The starting design, a 115-residue nanobody, sat with all three CDRs against a gamma-glutamylcyclotransferase AIG2-like domain-containing protein from Sphingomonadales, covering a helix, the loop after it and some nearby strand residues.

Target sequence: MKLFFYGVLMEHLAGRDVCDMLVGIGPGLPAWACGTLYAVPDPQGWYPALLPGTGRVQGMLHDAETVDLAALDHFEGVNTHDPLTGDYRRAEIEAKTAVGARLRVQAYLWNHAVGKNLIRLPAGDFSSWLKQMRRRPFGDV

Starting nanobody: EVQLVESGGGLVQTGDSLRLSCAASGSTYGFSAMAWFRQAPGKQRELVARVGIRGFKIYADFAKVRFTISRDTAKQTVYLQMSSLRPEDTAVYYCAVNFYNRWYWGQGTQVTVSS

Backbone model:
């Protein structure tokens, strides 16, 4: 099973608990997926939100065969439509690798309506947007 | 098992501020959400505010302007800063946390706002 991270591991998933959840994750491979990417503001920094859509979103594919998926799902939100329990849901999407391979992979999709506070990232590249706009990612102290 | 310890309630006057705190324990990877609810006498329990693991906040309409929710992930503590308090804010305020799609509740702390 493969996970698509579009906010990259550089989203700096905070704390030891996150590191424990990702033990055994495979190395990241560049990939892209169809979707609409937004940046979510917070006083502690920005983090990304992926919604279904026709845009091109840059990210990384990881082999998650040995990852504690139940714990990661808990951290990101269970695959549910209740926004009070979690900000994300896990869903299957299509991704393409740099060499053109098409894969069905898992990603965490935003579980709220798009409000006025979210900023659309038309280039679909959260890391580049952070650098270009000189903004901090969430959890980067 | 999830345990919640609420504090910060009390008797205050109209226009005062209060800060509620709730320390939570018993999670391996923290809580997917932390929230404050309130229940006034004779009314249903209602959401005041909720904060997710990355800080995304949801407020009830009555709370959007006057109340601020926050969490300290390292301490697994959720706060509710209440400003410009009114008599209609009088209620028992309950801390709640979500752990593996189940809500766990504190015992509640009384907030009373006098005229």
């Amino acid at each position: 099973m493969k996970l698509f991270f579009y906010g990259v591991l550089m989203e700096h998933l905070a704390g030891r608990d996150v590191c424990d959840m990702l033990v055994g994750i495979g190395p990241g491979l560049p990939a892209w997926a169809c979707g609409t990417l937004y940046a979510v503001p917070d006083p502690q920094g920005w983090y990304p939100a992926l919604l279904p859509g026709t845009g091109r979103v840059q990210g990384m594919l990881h082999d998650a065969e040995t990852v504690d998926l139940a714990a990661l799902d808990h951290f990101e939100g269970v695959n549910t439509h209740d926004p009070l329990t979690g900000d994300y849901r896990r869903a299957e999407i299509e991704a393409k690798t740099a060499v053109g391979a098409r894969l069905r992979v898992q990603a965490y999709l935003w579980n709220h309506a798009v409000g006025k506070n979210l900023i659309r990232l038309p280039a679909g590249d959260f890391s580049s947007w952070l650098k270009q706009m000189r903004r901090r990612p969430f959890g980067d102290v | 098992e999830v345990q919640l310890v609420e504090s910060g309630g009390g008797l205050v006057q109209t226009g005062d501020s209060l800060r509620l705190s709730c320390a939570a324990s018993g999670s391996t990877y923290g809580f997917s959400a932390m929230a404050w609810f309130r229940q006034a006498p004779g009314k249903q329990r209602e959401l005041v505010a909720r904060v997710g693991i990355r800080g995304f906040k949801i407020y009830a309409d009555f709370a959007k302007v006057r109340f601020t929710i926050s969490r300290d992930t390292a301490k697994q503590t959720v706060y509710l800063q209440m400003s410009s308090l009114r008599p209609e804010d009088t209620a028992v305020y309950y801390c709640a946390v979500n752990f593996y799609n189940r809500w766990y509740w504190g015992q509640g702390t009384q907030v009373t706002v006098s005229s």

Numbering runs sequentially along each chain, not by an antibody scheme. Binder Gly30, Phe99 and Tyr100 gathered around His74 on the target helix, with Ile53 against its neighbour Phe75. Binder Ser32, Arg50, Asn98 and Trp103 held the target loop from Leu84 to Asp87. In CDR2, Arg54 formed a salt bridge with target Glu76, and Phe56 lay against target Trp110 and His112. All complexes described here were modelled, and every binding outcome is a prediction drawn from them.

Each candidate was made from the reference, the best design up to that point, and compared with it. The first carried Gly30→Leu/Gly52→Asp/Phe56→Tyr/Ile58→Thr. Gly30 had made a backbone hydrogen bond to target His74 and Phe56 had covered the Trp110 patch, while Gly52 grazed target Asp87 and Ile58 grazed Leu84. The candidate ranked far lower and could not be placed reliably. An acid beside Asp87 may have caused crowding or repulsion, but no replacement was tested alone.

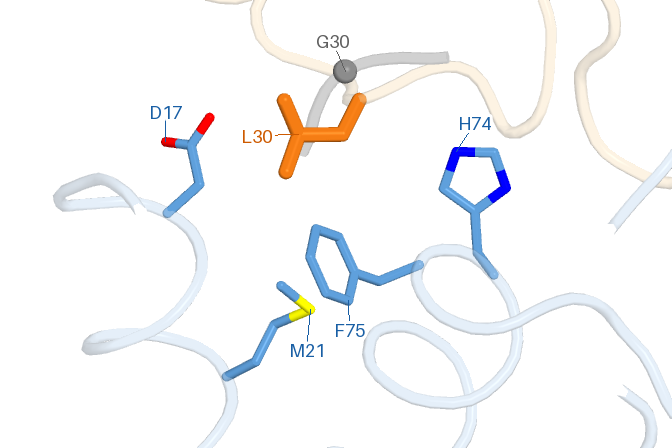
Gly30→Leu laid onto the earlier pose near target His74 and Phe75, with the old residue gray, the new one orange and the target blue. Each close-up shows one of several predicted models, with close polar atoms joined by dashes; only those that persist from model to model count as bonds in the text.

Gly55→Asn/Phe56→Tyr/Tyr100→Phe/Arg102→Val altered CDR2 and CDR3. Gly55 had only brushed target Asp42, Phe56 had touched Val40, Asp87, Trp110 and His112, Tyr100 had held His74, and Arg102 had no steady partner. This set was predicted to strengthen binding and became the reference. Asn55 hydrogen-bonded to Asp42, Tyr56 kept Trp110 and His112, and Phe100 retained its backbone bond to His74 while reaching Ala70. Binder Asn101 also gained a hydrogen bond to target Asn79. An amide donor suits a carboxylate, and a plain phenyl ring suits alanine, so either could have helped.

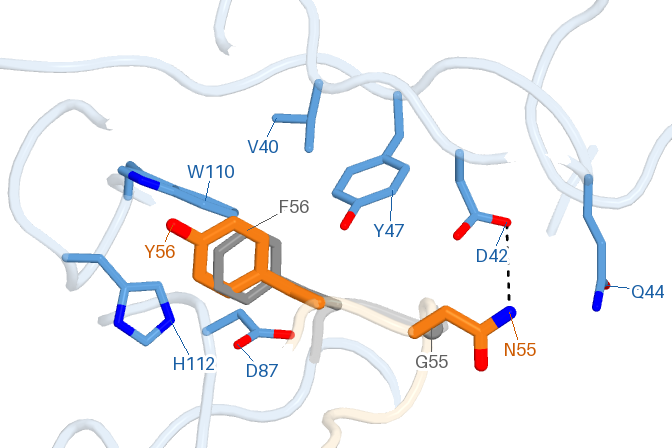
Phe56→Tyr and Gly55→Asn with target Asp42, Trp110 and His112.

Arg50→Asp/Arg54→Lys changed both salt-bridging arginines. Arg50 had paired with target Asp87 and bonded to the Leu84 backbone; Arg54 had paired with Glu76 and lain along Tyr47 and Phe138. The result was a much poorer predicted binder. Lys54 kept the salt bridge but lost a backbone hydrogen bond to Tyr47, Asp50 made no lasting contact, and several contacts with target Thr85 disappeared. Reversing the charge opposite Asp87 probably loosened the hold on that loop.

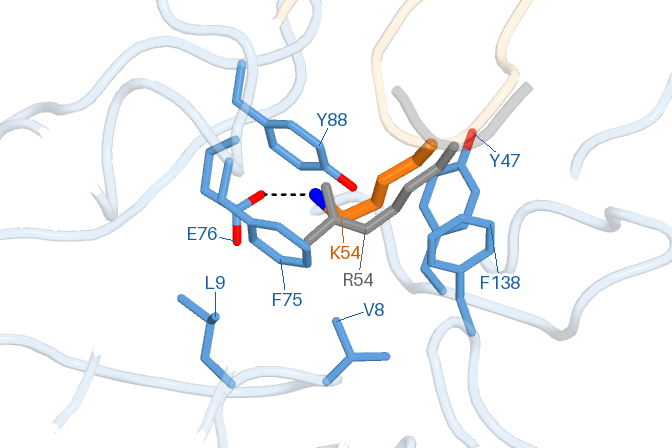
Arg54→Lys among target Tyr47, Phe75, Glu76 and Phe138.

In Tyr29→Arg/Ser32→Leu/Ala33→Tyr/Phe99→Leu, both outgoing aromatics had rested on target His74, while Ser32 had bonded to the Thr85 backbone and Ala33 had touched the same residue. The candidate underperformed badly in silico. Leu32 reached target His74 and Gly77, and Tyr33 bonded to the backbones of Gly77 and Asp87, but Arg29 and Leu99 contributed little and binder Arg50 left Leu84. The new hydrogen bonds apparently did not make up for lost aromatic packing and a shifted grip on the loop.

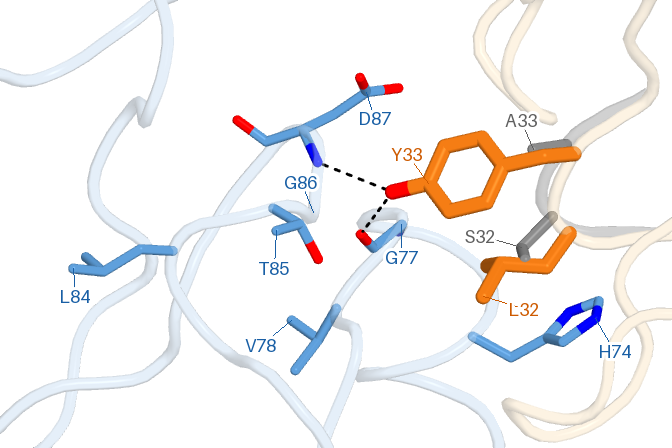
Ala33→Tyr and Ser32→Leu beside target His74, Gly77, Thr85 and Asp87.

Ile53→Leu/Tyr56→Phe/Phe100→Tyr/Trp103→Gln restored the starting residues facing target Trp110 and His74, and changed Ile53, which had touched Phe75, and Trp103, which had covered Leu84 and Thr85. It ranked far lower, with no dependable pose. Since both restored residues had worked in the starting complex, losing the large indole over Leu84 is a plausible, unproven cause.

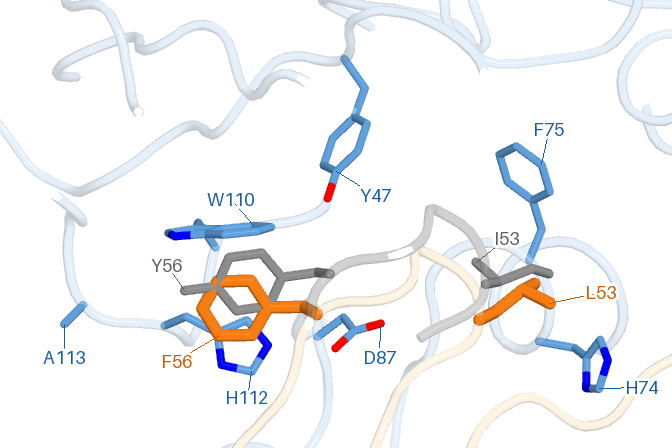
Tyr56→Phe and Ile53→Leu with target Phe75, Trp110 and His112.

Ala33→Met/Arg54→Asn enlarged the residue against target Thr85 and shortened the one paired with Glu76. The pair was predicted to be severely damaging. Met33 still touched Thr85, and Asn54 still met Tyr47 and Phe138, but the salt bridge was gone, as were the bonds from binder Ser32 and Arg50 to the target loop's backbone. Both the missing charge and the extra bulk at 33 may have mattered.

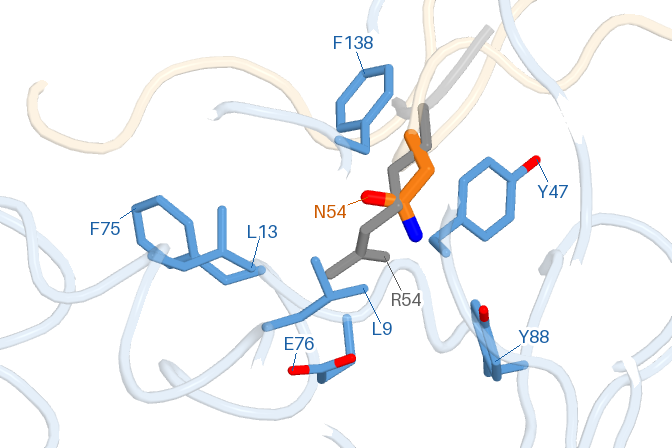
Arg54→Asn near target Tyr47, Glu76 and Phe138.

Next came Ser32→Thr/Tyr56→Arg, at the serine bonded to target Thr85 and the ring lying on Trp110 and His112. Predicted binding weakened sharply, and the model settled on no clear arrangement. Threonine keeps a hydroxyl but adds a branch that may not fit, while arginine gives up the ring; the two effects could not be separated.

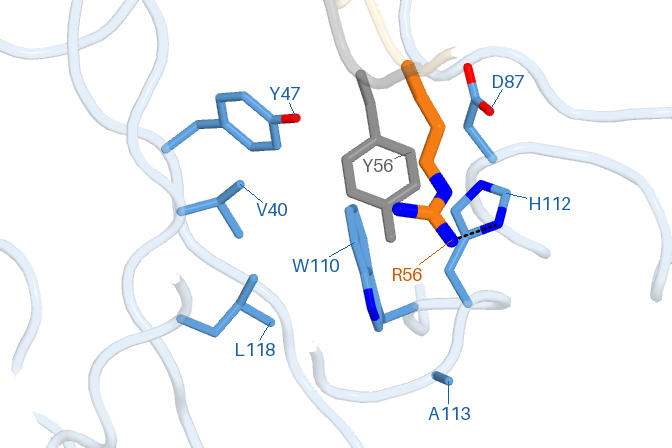
Tyr56→Arg near target Asp87, Trp110 and His112.

Tyr29→His/Asn55→Lys replaced a ring touching target His74 and the amide bonded to Asp42. This candidate ranked far below the reference. Lysine might seem a natural partner for aspartate, but no trustworthy pose emerged to show such a pairing or to explain the drop.

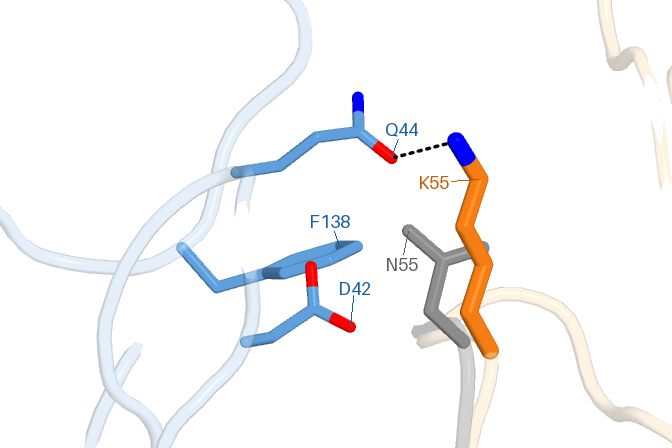
Asn55→Lys with target Asp42, Gln44 and Phe138.

Ser32→Asn/Arg50→Ser/Arg54→Gln/Phe99→Tyr involved the partners of target Thr85, Asp87, Glu76 and His74, respectively. It was a far poorer predicted binder, and its placement was uncertain. Removing both positive charges that faced the target's carboxylates seems the likeliest reason.

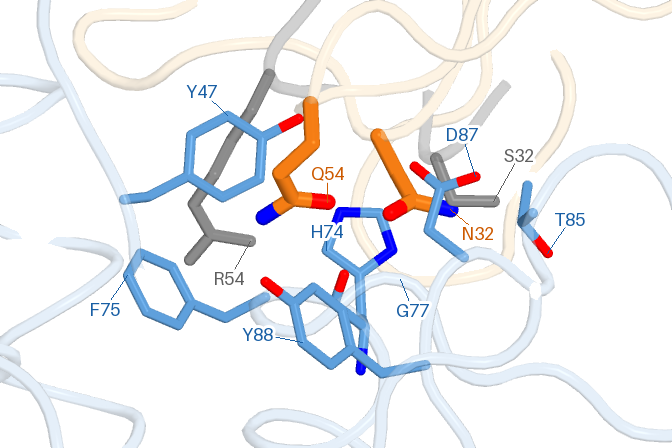
Arg54→Gln and Ser32→Asn with target Tyr47, Phe75, Thr85 and Asp87.

With Ile53→Leu/Tyr56→Gln, the side chain on target Phe75 became its isomer, and the ring on Trp110 and His112 became an amide. The combination was predicted to weaken binding greatly and gave no reliable complex. Glutamine offers much less flat surface to those target rings, which makes it the more likely culprit.

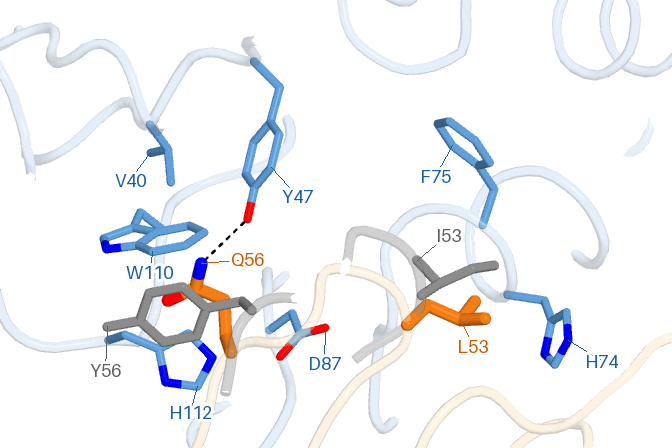
Tyr56→Gln and Ile53→Leu near target Phe75, Trp110 and His112.

Tyr29→Trp/Gly52→Phe/Tyr56→Phe/Asn101→Tyr added aromatic bulk. Tyr29 had touched target His74, Gly52 had skimmed Asp87, Tyr56 had lain on Trp110 and His112, and Asn101 had bonded to Asn79. The candidate ranked lower. Trp29 moved to target Met21 and Ala71, Phe52 met Gly86, Asp87 and His112, and Tyr101 spread over a broad patch and bonded to Asp73. However, binder Ser32 and Arg50 lost their bonds to the loop backbone, suggesting that the added packing displaced something more valuable.

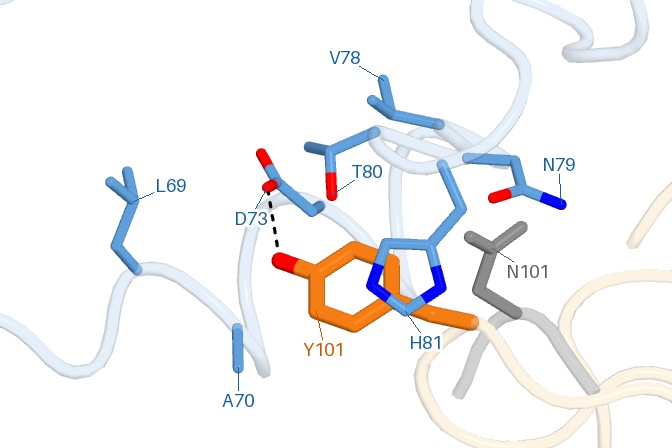
Asn101→Tyr among target Ala70, Asp73, Asn79, Thr80 and His81.

Before Ser32→Glu/Tyr56→Lys/Ile58→Pro/Phe99→Trp, those positions had contacted target Thr85, Trp110, Leu84 and His74, in that order. The set underperformed by a wide margin in silico. Without a credible pose the cause is unclear, though an acid near target Asp87, the lost ring at 56 and a proline constraining the CDR2 backbone are all suspects.

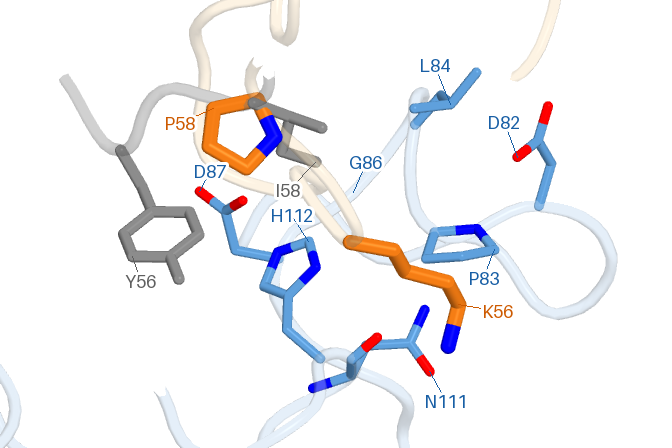
Tyr56→Lys and Ile58→Pro laid onto the earlier pose, near target Leu84, Asp87 and His112.

Gly30→Pro/Ile53→Leu faced the target helix, where Gly30 had bonded through its backbone to His74 and Ile53 had leaned on Phe75. It outperformed the reference in silico and took its place. Pro30 kept the backbone bond and joined Leu53 against Phe75. Binder Arg54 gained contact with target Tyr88, although Asn101 lost its bond to Asn79 and Trp103 left Thr85. Proline may have added nonpolar surface while stiffening CDR1. The result also suggested that Leu53 alone had not caused the earlier drops.

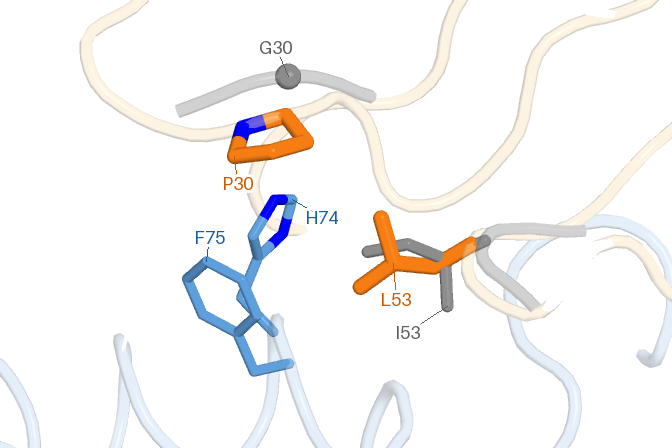
Ile53→Leu and Gly30→Pro with target His74 and Phe75.

Tyr29→Phe/Leu53→Tyr/Ile58→Val/Phe100→Tyr followed. Tyr29 and Phe100 had shared target Ala71 and His74, Leu53 had touched Phe75, and Ile58 had touched Leu84. This was a poorer predicted binder. Tyr100 and Tyr53 kept their predecessors' partners and Phe29 met Met21, His74 and Phe75, but Val58 no longer reached Leu84 and binder Arg54 lost Tyr88. Those small packing losses may account for the decline.

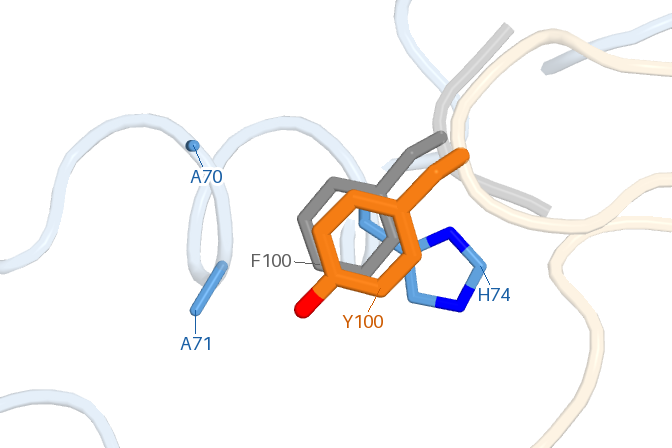
Phe100→Tyr beside target Ala70, Ala71 and His74.

Phe31→Leu/Leu53→Phe changed a residue in glancing contact with target His74 and the leucine on Phe75. It was predicted to weaken binding. Phe53 stayed on Phe75, Leu31 had no stable partner, and binder Asn55 gained a bond to target Gln44. Meanwhile Ser32 lost its bond to target Thr85, Arg54 lost Tyr88 and Phe100 lost Ala70. A ring at 53 may be bulky enough to shift the surrounding interface.

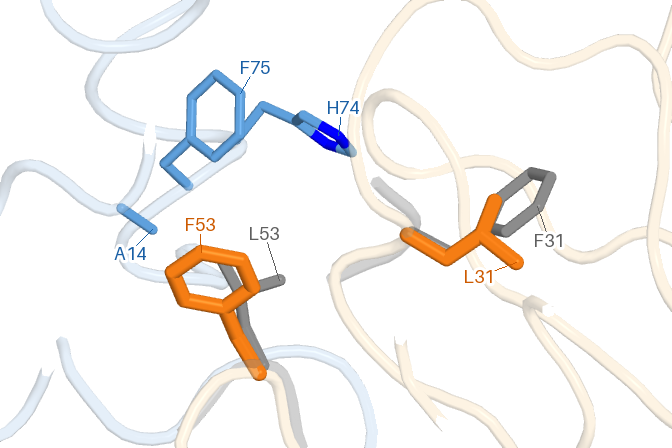
Leu53→Phe and Phe31→Leu with target Ala14, His74 and Phe75.

In Tyr29→Gln/Pro30→Ile/Gly52→Met/Ile58→Leu, the outgoing CDR1 pair had covered target Ala71, His74 and Phe75, Gly52 had sat near Asp87, and Ile58 had met Leu84. The candidate ranked far lower, with no well-defined binding mode. Losing both rings from the helix contact could explain this, as could crowding at 52.

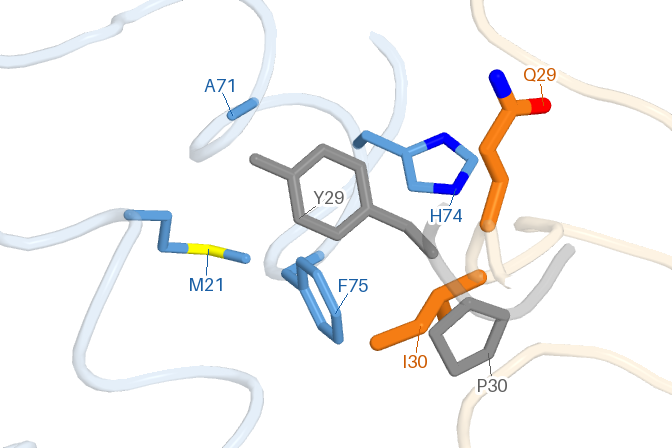
Tyr29→Gln and Pro30→Ile laid onto the earlier pose, near target Ala71, His74 and Phe75.

Gly52→Lys/Leu53→Val/Arg54→Tyr/Tyr56→Lys rewrote the CDR2 residues that had faced target Asp87, Phe75, Glu76 and Trp110, respectively. It was predicted to be highly damaging, and no convincing complex formed in the model. Giving up the Glu76 salt bridge together with the ring at 56 probably contributed.

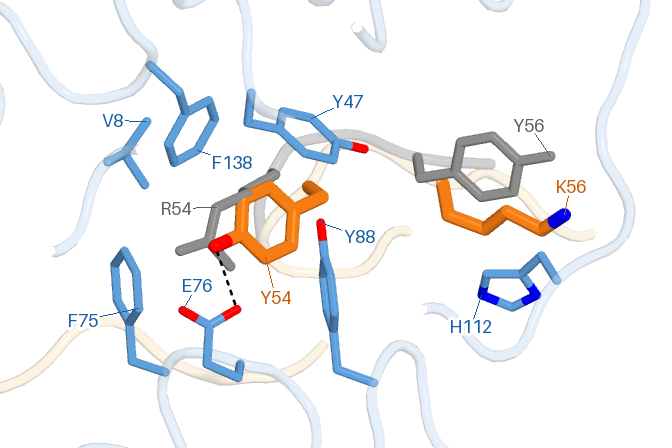
Arg54→Tyr and Tyr56→Lys near target Tyr47, Glu76, His112 and Phe138.

The best design overall carried Gly30→Pro/Ile53→Leu/Gly55→Asn/Phe56→Tyr/Tyr100→Phe/Arg102→Val. It ranked far higher than the start, and its interface was predicted with confidence.

Final nanobody: EVQLVESGGGLVQTGDSLRLSCAASGSTYPFSAMAWFRQAPGKQRELVARVGLRNYKIYADFAKVRFTISRDTAKQTVYLQMSSLRPEDTAVYYCAVNFFNVWYWGQGTQVTVSS

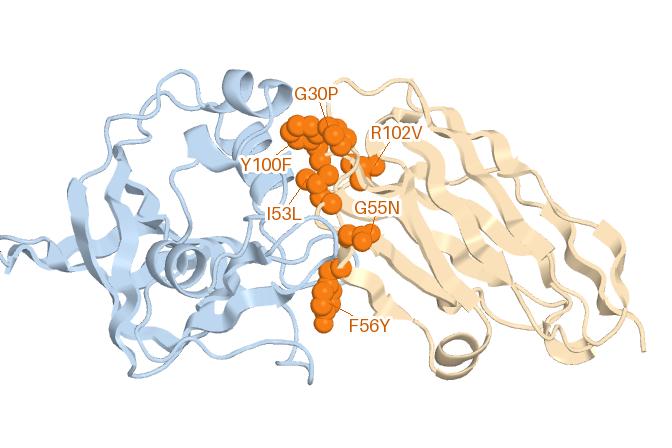
The whole final complex, with the target pale blue, the binder pale orange and side chains that differ from the start as orange spheres.

For this target, the predictions favor arginines at binder positions 50 and 54, opposite target Asp87 and Glu76, where their length supplies packing as well as charge. They favor small residues against the target's Leu84 to Asp87 loop: Ser32, Ala33 and Gly52. Every candidate seen to lose the bond from Ser32 to the Thr85 backbone ranked lower, even when it gained contacts elsewhere.

Around that polar core, the models prefer binder aromatics at 29, 99 and 100 beside target His74, compact nonpolar Pro30 and Leu53 against target Phe75, and Ile58 and Trp103 over target Leu84. They also favor an amide at 55 for target Asp42 and an aromatic ring at 56 for target Trp110 and His112. Because replacements always came in groups, these individual preferences remain inferences. The changes they argue against are removing either arginine, putting a charged or non-aromatic residue at 56, placing a ring at 53, and adding bulk that costs the hydrogen bonds to the target loop's backbone.